# Nanobody mutations against TnpV

The starting design is a nanobody whose three CDR loops lie against a mostly helical surface of the TnpV protein from Eubacteriales. Structures and outcomes alike are computed, with each effect drawn from comparing modelled interfaces rather than from measurement.

Target: MEKYDENENLKKEYYDESNGLWYKLKGDYYYPMIAVPKQEKISLGKYGRARLNYIKQHKKYLYTELMMTGTLNQHLAEIDKTANQIVNEIVCEMARKENVPIHYDGKMNQLEWVGLMNNYKNCAKEIIYSESIYY

Starting nanobody: QVQLQESGGGLVQPGGSLRLSCAASGSTFILYTMGWYRQAPGKQRELVAAIRALGRTKYADSVKGRFTISRDNAKNTVYLQMNSLKPEDTAVYYCTAEHILTKELYWGQGTQVTVSS

Computed backbone of the complex, before any changes:
Amino acid sequence: MEKYDENENLKKEYYDESNGLWYKLKGDYYYPMIAVPKQEKISLGKYGRARLNYIKQHKKYLYTELMMTGTLNQHLAEIDKTANQIVNEIVCEMARKENVPIHYDGKMNQLEWVGLMNNYKNCAKEIIYSESIYY
Amino acid sequence: QVQLQESGGGLVQPGGSLRLSCAASGSTFILYTMGWYRQAPGKQRELVAAIRALGRTKYADSVKGRFTISRDNAKNTVYLQMNSLKPEDTAVYYCTAEHILTKELYWGQGTQVTVSS
């Protein structure tokens, strides 16, 4: 079970407690990870994926330059990180202005609170997409 | 509520270069579009360059190709690299911050740039 995720699929990486080694799946076999990975792993969220799709379709020179210089993943990760930070900060500012707690505190109906927070998040997303990702 | 401190101005010969810096404090930097304006003696203040938090830029036609705006969100700092400077670039340069939600605009105190032989 240590090799399998909750869907019975093989994990890409797993830790073998019996020998204290991490293993990586390459093809059909697990290999011990002899050194800590030196390269950063970059996981794209929705803003990074939206940016990628946009530049592939509409900014082909930019896409090609980022690919050829090896900086595409770094660019997308920075977009994703910064966009998430902006969304979170806008939600906090909207909530403060309307005197809505950032974390549910029980003073209002919980479904009402969730609805307000979702509305703030949707407004922030519209700002980010219209102002910053599609350029 | 935003404090802006410019630096890097000075005297330079035509064709030379300067790099202006502006450090921001007192609010969340990534919520602001940063910019540079300039005002020459006897002239109205004009936009030089602006940069949004995710990197989109805008330049005045008179500086395109010579000036480059950039920002470092980790350091809360915006920069203006000014190359191929001309006497016409002589002005007080002001850093600005515009909030992306409220549109409130803040100004630094300015730094003098003089281009003279």

Numbering is sequential along each chain. In CDR1, Thr28, Ile30 and Leu31 together cover target Gln85, Ile86 and Glu89. In CDR2, Arg52 holds target Glu131 through a salt bridge and a backbone hydrogen bond, while Leu54 rests on target Ile79, Thr82 and Ser132. CDR3 reaches target Glu93 and Met94. Each candidate mutates the incumbent, the best nanobody so far, and is compared with it.

## Lys103Arg

Lys103 in CDR3 has no lasting contact with the target. Arginine leaves predicted binding essentially unchanged and is not kept. It forms a salt bridge with target Glu131, perhaps adding little because the binder's Arg52 already pairs with that carboxylate.

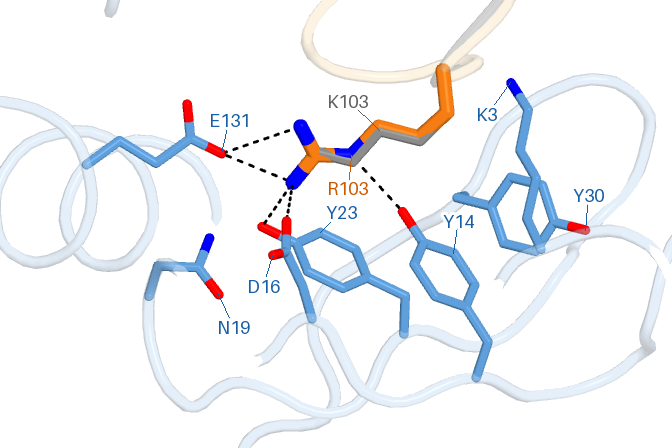
Lys103Arg near target Glu131, with the old binder laid onto the new pose, the old side chain gray, the new one orange and target residues blue. In every panel, a dashed line is a polar contact in that particular model; only those that persist from model to model count as bonds in the text.

## Leu54Ser/His99Leu/Ile100Gly

Besides its packing, Leu54 makes a backbone hydrogen bond to target Tyr135. His99 hydrogen-bonds to target Glu93, and Ile100 grazes target Ile86, Ile90 and Ile127. The combination is predicted to diminish binding sharply. No reliable pose emerges; stripping nonpolar bulk from two loops may be responsible.

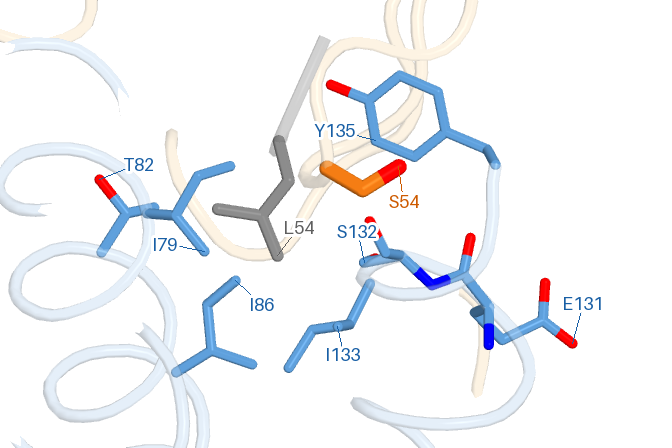
Leu54Ser laid onto the earlier pose, near target Ile79, Thr82 and Ser132.

## Ile100Trp

Ile100 only brushes the target's isoleucine cluster. Tryptophan here is predicted to diminish binding. It presses against target Ile90, Ile127 and Glu131, but the binder's Arg52 loses its hydrogen bond to the Glu131 backbone, suggesting that the large ring disturbs a neighboring anchor.

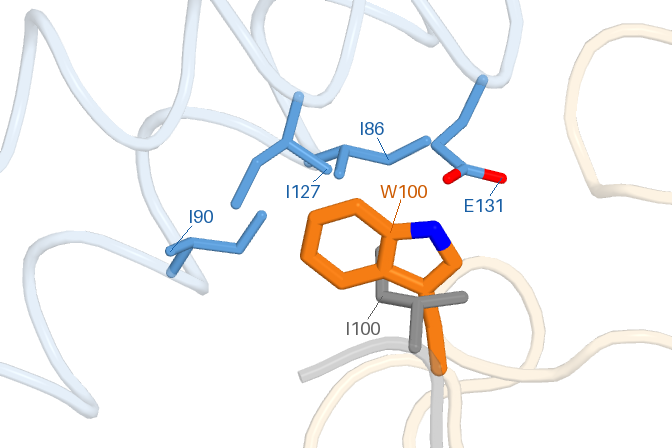
Ile100Trp among target Ile86, Ile90, Ile127 and Glu131.

## Leu31Arg/Leu54Ile/Gly55Leu

Leu31 lies against target Ile86 and Glu89, Leu54 occupies its site by target Ile79, and Gly55 skims target Tyr135. Predicted binding falls steeply. The complex cannot be placed with confidence, so contacts offer no explanation and no single mutation can be blamed.

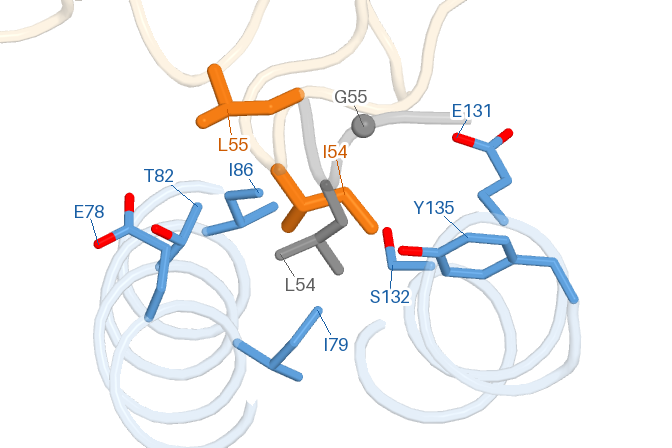
Leu54Ile and Gly55Leu near target Ile79, Thr82 and Tyr135.

## His99Asn

His99 hydrogen-bonds to target Glu93. Asparagine has no appreciable effect on predicted binding, and the incumbent stays. The new side chain finds no stable partner, so that hydrogen bond appears dispensable.

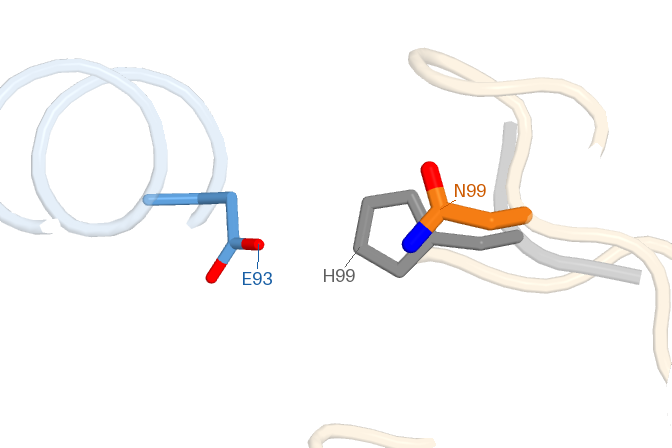
His99Asn beside target Glu93.

## Leu54Val/Gly55Glu/Arg56Pro

All three positions meet target Tyr135: Leu54 through its backbone, Gly55 faintly and Arg56 by packing. Binding is predicted to hold level, and the candidate is set aside.

Val54 contacts target Glu78, Ile79 and Thr82. Glu55 forms a salt bridge with target Arg51 and leans on target His75 and Tyr135. Pro56 hardly reaches Tyr135, though the binder's Arg52 and Thr57 now do. The loop seems to trade one set of contacts for a comparable one.

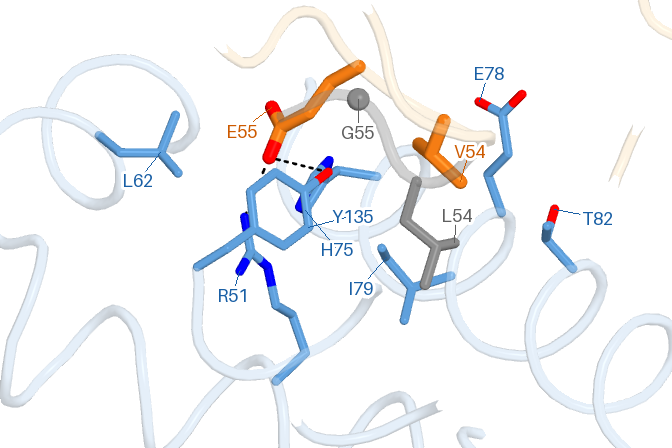
Leu54Val and Gly55Glu with target Arg51, His75, Ile79 and Tyr135.

## Leu54Met/Ile100Leu/Leu101Val

Leu54 sits on target Ile79, Thr82 and Ser132, Ile100 grazes the isoleucine cluster, and Leu101 touches target Met94. These swaps make little difference to predicted binding and are dropped. Met54 extends to target Ala83 and Ile86, Leu100 meets target Ile127, and Val101 exchanges Met94 for target Ile90 and Ile127. Similar nonpolar side chains appear to be tolerated here.

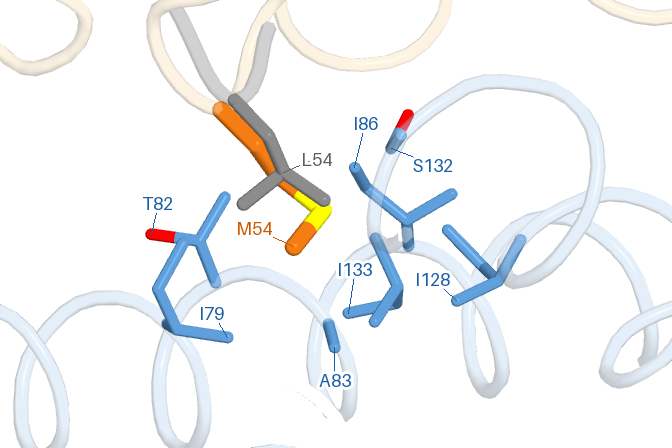
Leu54Met among target Ile79, Thr82, Ala83, Ile86 and Ser132.

## Ala53Tyr

Ala53 makes slight contact with target Thr82 and Ile86. The mutation is predicted to diminish binding. Tyr53 settles against target Ile86 and Ser132, while the binder's Arg52 again loses its bond to the target Glu131 backbone. As with Trp100, added bulk seems to cost more than its packing returns.

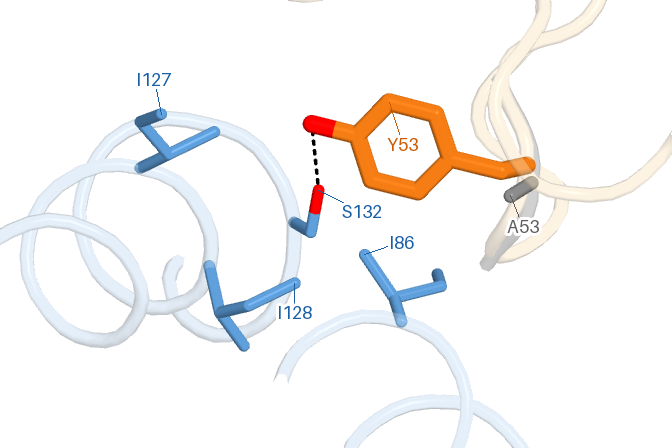
Ala53Tyr near target Ile86 and Ser132.

## Leu54Asn/Arg56Gly/Lys103Arg

Leu54 offers a purely nonpolar side chain to target Ile79, Thr82 and Ser132. Arg56 rests on target Tyr135, and Lys103 has no steady partner. Together the mutations are predicted to boost binding, making this the new incumbent.

Asn54 touches target Ile79 and Tyr135 and hydrogen-bonds to target Ser132 and the Glu131 backbone. Gly56 largely releases Tyr135, which the binder's Arg52 now contacts, and Arg103 pairs with Glu131. Since Lys103Arg alone was neutral, the CDR2 changes are the likelier source, perhaps because an amide suits this partly polar site. Their separate shares are unknown.

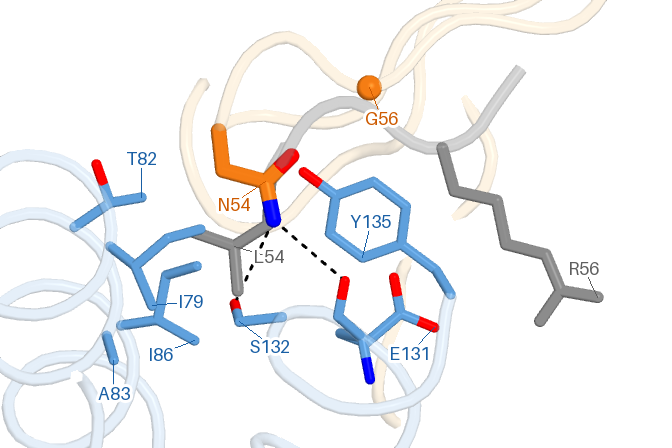
Leu54Asn and Arg56Gly near target Ile79, Glu131, Ser132 and Tyr135.

## Asn54Ser/Gly56Arg/Ile100Ala

Asn54 hydrogen-bonds to target Glu131 and Ser132, Gly56 skims target Tyr135, and Ile100 now sits against target Ile127 and Glu131. This candidate is predicted to diminish binding greatly, and it yields no dependable pose. Both candidates combining Ser54 with a smaller residue 100 fare this way, leaving either change suspect.

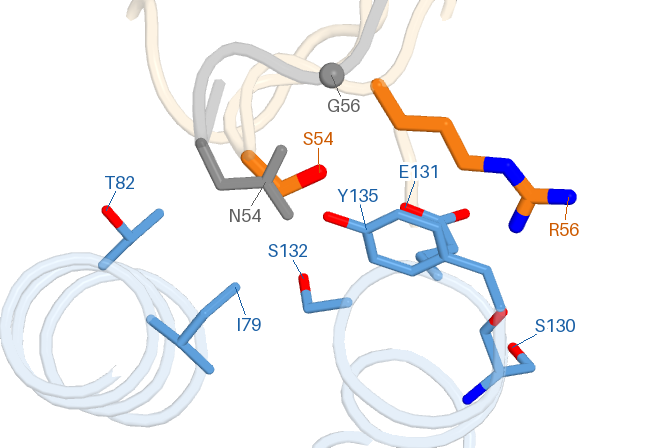
Asn54Ser and Gly56Arg near target Glu131, Ser132 and Tyr135.

## Leu101Tyr

In the incumbent, Leu101 touches target Met94 and Ile127. Tyrosine is predicted to boost binding and is carried forward. It keeps both contacts, adds target Ile90 and hydrogen-bonds to target Glu93. A ring tipped with a hydroxyl plausibly suits a hydrophobic patch edged by a carboxylate. Elsewhere, the binder's Leu31 lets go of target Ile86, and Asn54 of target Tyr135.

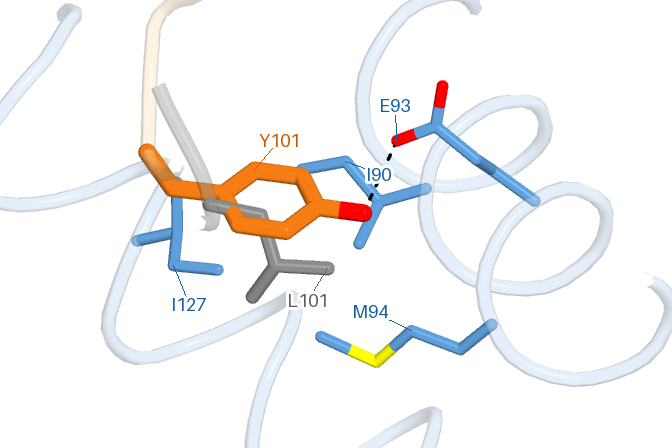
Leu101Tyr with target Ile90, Glu93, Met94 and Ile127.

## Asn54Val/Ile100Tyr/Tyr101Trp

Asn54 touches target Ile79 and bonds to target Ser132, Ile100 contacts target Ile127 and Glu131, and Tyr101 spans its patch beside target Glu93. A large drop in predicted binding follows.

Val54 and Trp101 still pack against the target, but the hydrogen bonds at both positions vanish, as does the contact with target Met94. Tyr100 shifts from Ile127 to target Ile86. Lost polar pairing and crowding by adjacent rings may both contribute.

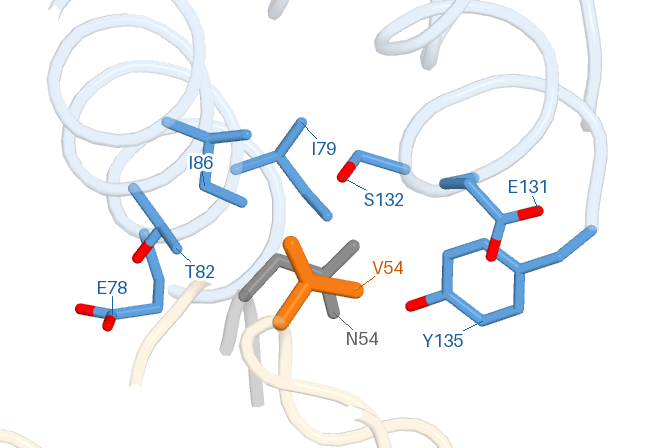
Asn54Val near target Ile79, Thr82, Ser132 and Tyr135.

## Ile30Met

Ile30 lies along target Gln85, Ile86 and Glu89. With methionine, predicted binding stays about the same, so the incumbent stands. Met30 keeps the first two contacts, suggesting that the third matters little.

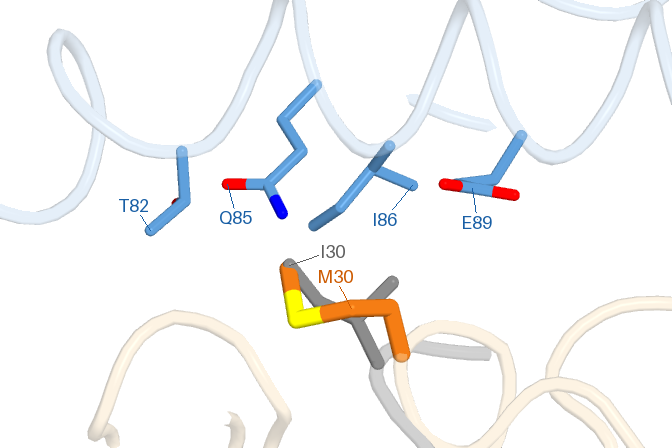
Ile30Met beside target Gln85, Ile86 and Glu89.

## Arg103Lys

Arg103 now only grazes target Glu131. Restoring lysine is predicted to be neutral, and arginine is retained. Lys103 makes no lasting contact, consistent with a peripheral position.

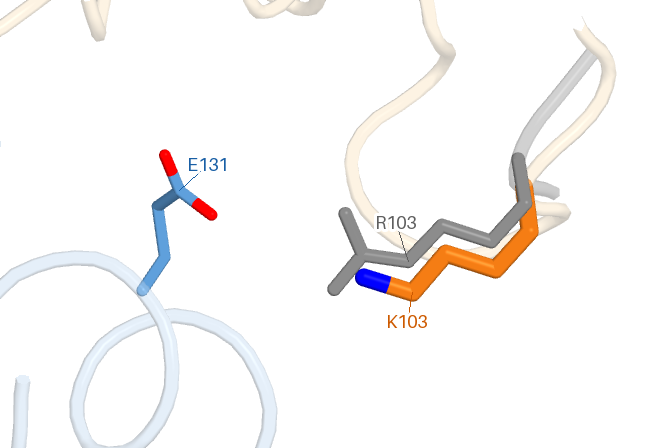
Arg103Lys near target Glu131.

## Tyr101Phe

Tyr101 covers target Ile90, Met94 and Ile127 and bonds to target Glu93. Removing its hydroxyl is predicted to diminish binding. Phe101 retains Ile90 and Ile127 but loses the hydrogen bond and Met94. The hydroxyl therefore seems to matter, possibly by also positioning the ring.

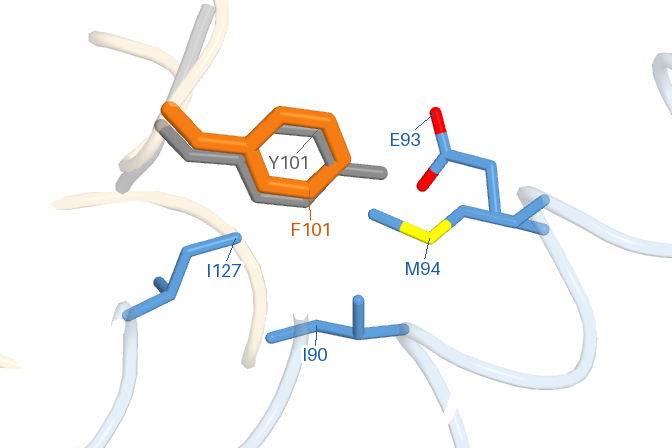
Tyr101Phe with target Ile90, Glu93, Met94 and Ile127.

## His99Leu/Tyr101Leu/Arg103Gly

His99 and Tyr101 both hydrogen-bond to target Glu93, while Arg103 brushes target Glu131. The trio is predicted to diminish binding severely. Leu99 and Gly103 have no steady contacts, and Leu101 keeps only target Ile90. In CDR1, Ile30 loses target Glu89 and Leu31 loses Glu93. Leaving Glu93 without these partners while shrinking the hydrophobic contact is a plausible cause.

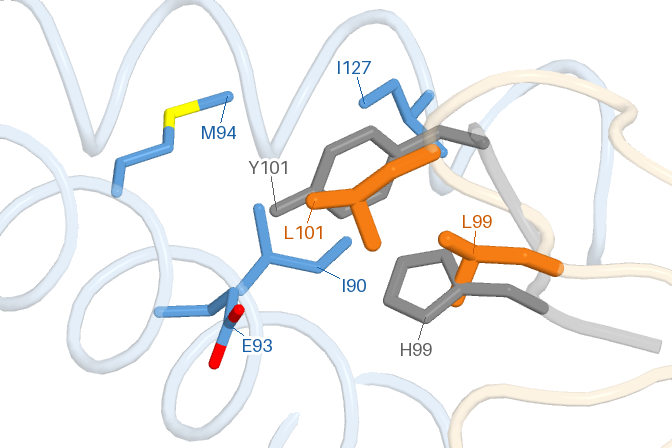
Tyr101Leu and His99Leu near target Ile90, Glu93, Met94 and Ile127.

## The resulting design

The best design carries Leu54Asn/Arg56Gly/Leu101Tyr/Lys103Arg. It is predicted to bind far better than the start, with moderate confidence in the modelled interface.

Final nanobody: QVQLQESGGGLVQPGGSLRLSCAASGSTFILYTMGWYRQAPGKQRELVAAIRANGGTKYADSVKGRFTISRDNAKNTVYLQMNSLKPEDTAVYYCTAEHIYTRELYWGQGTQVTVSS

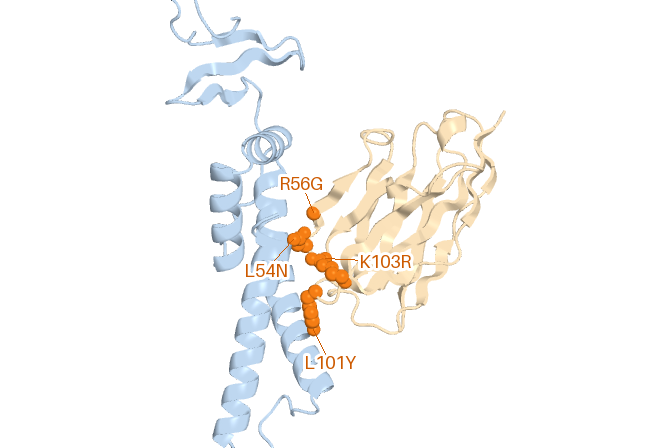
The whole final complex, with the target pale blue, the binder pale orange and the side chains that differ from the start as orange spheres.

## What TnpV wants from a binder

The predictions favor nonpolar packing paired with well-placed hydrogen bonds. The clearest case is tyrosine at binder position 101, covering target Ile90, Met94 and Ile127 while bonding to Glu93. At target Glu131 and Ser132, they favor the binder's Arg52 and Asn54, the latter supported only in company with Gly56 and Arg103. Medium-sized aliphatic residues suit binder position 100, against target Ile127, and positions 30 and 31, along the target helix from Gln85 to Glu93.

Binder position 103 accepts lysine or arginine, and position 99 tolerates asparagine. Large aromatics at 53 or 100 are best avoided: tested singly, each added packing but lost the bond from Arg52 to the target backbone. The predictions also disfavor removing the Tyr101 hydroxyl, or pairing Ser54 with a very small residue at 100.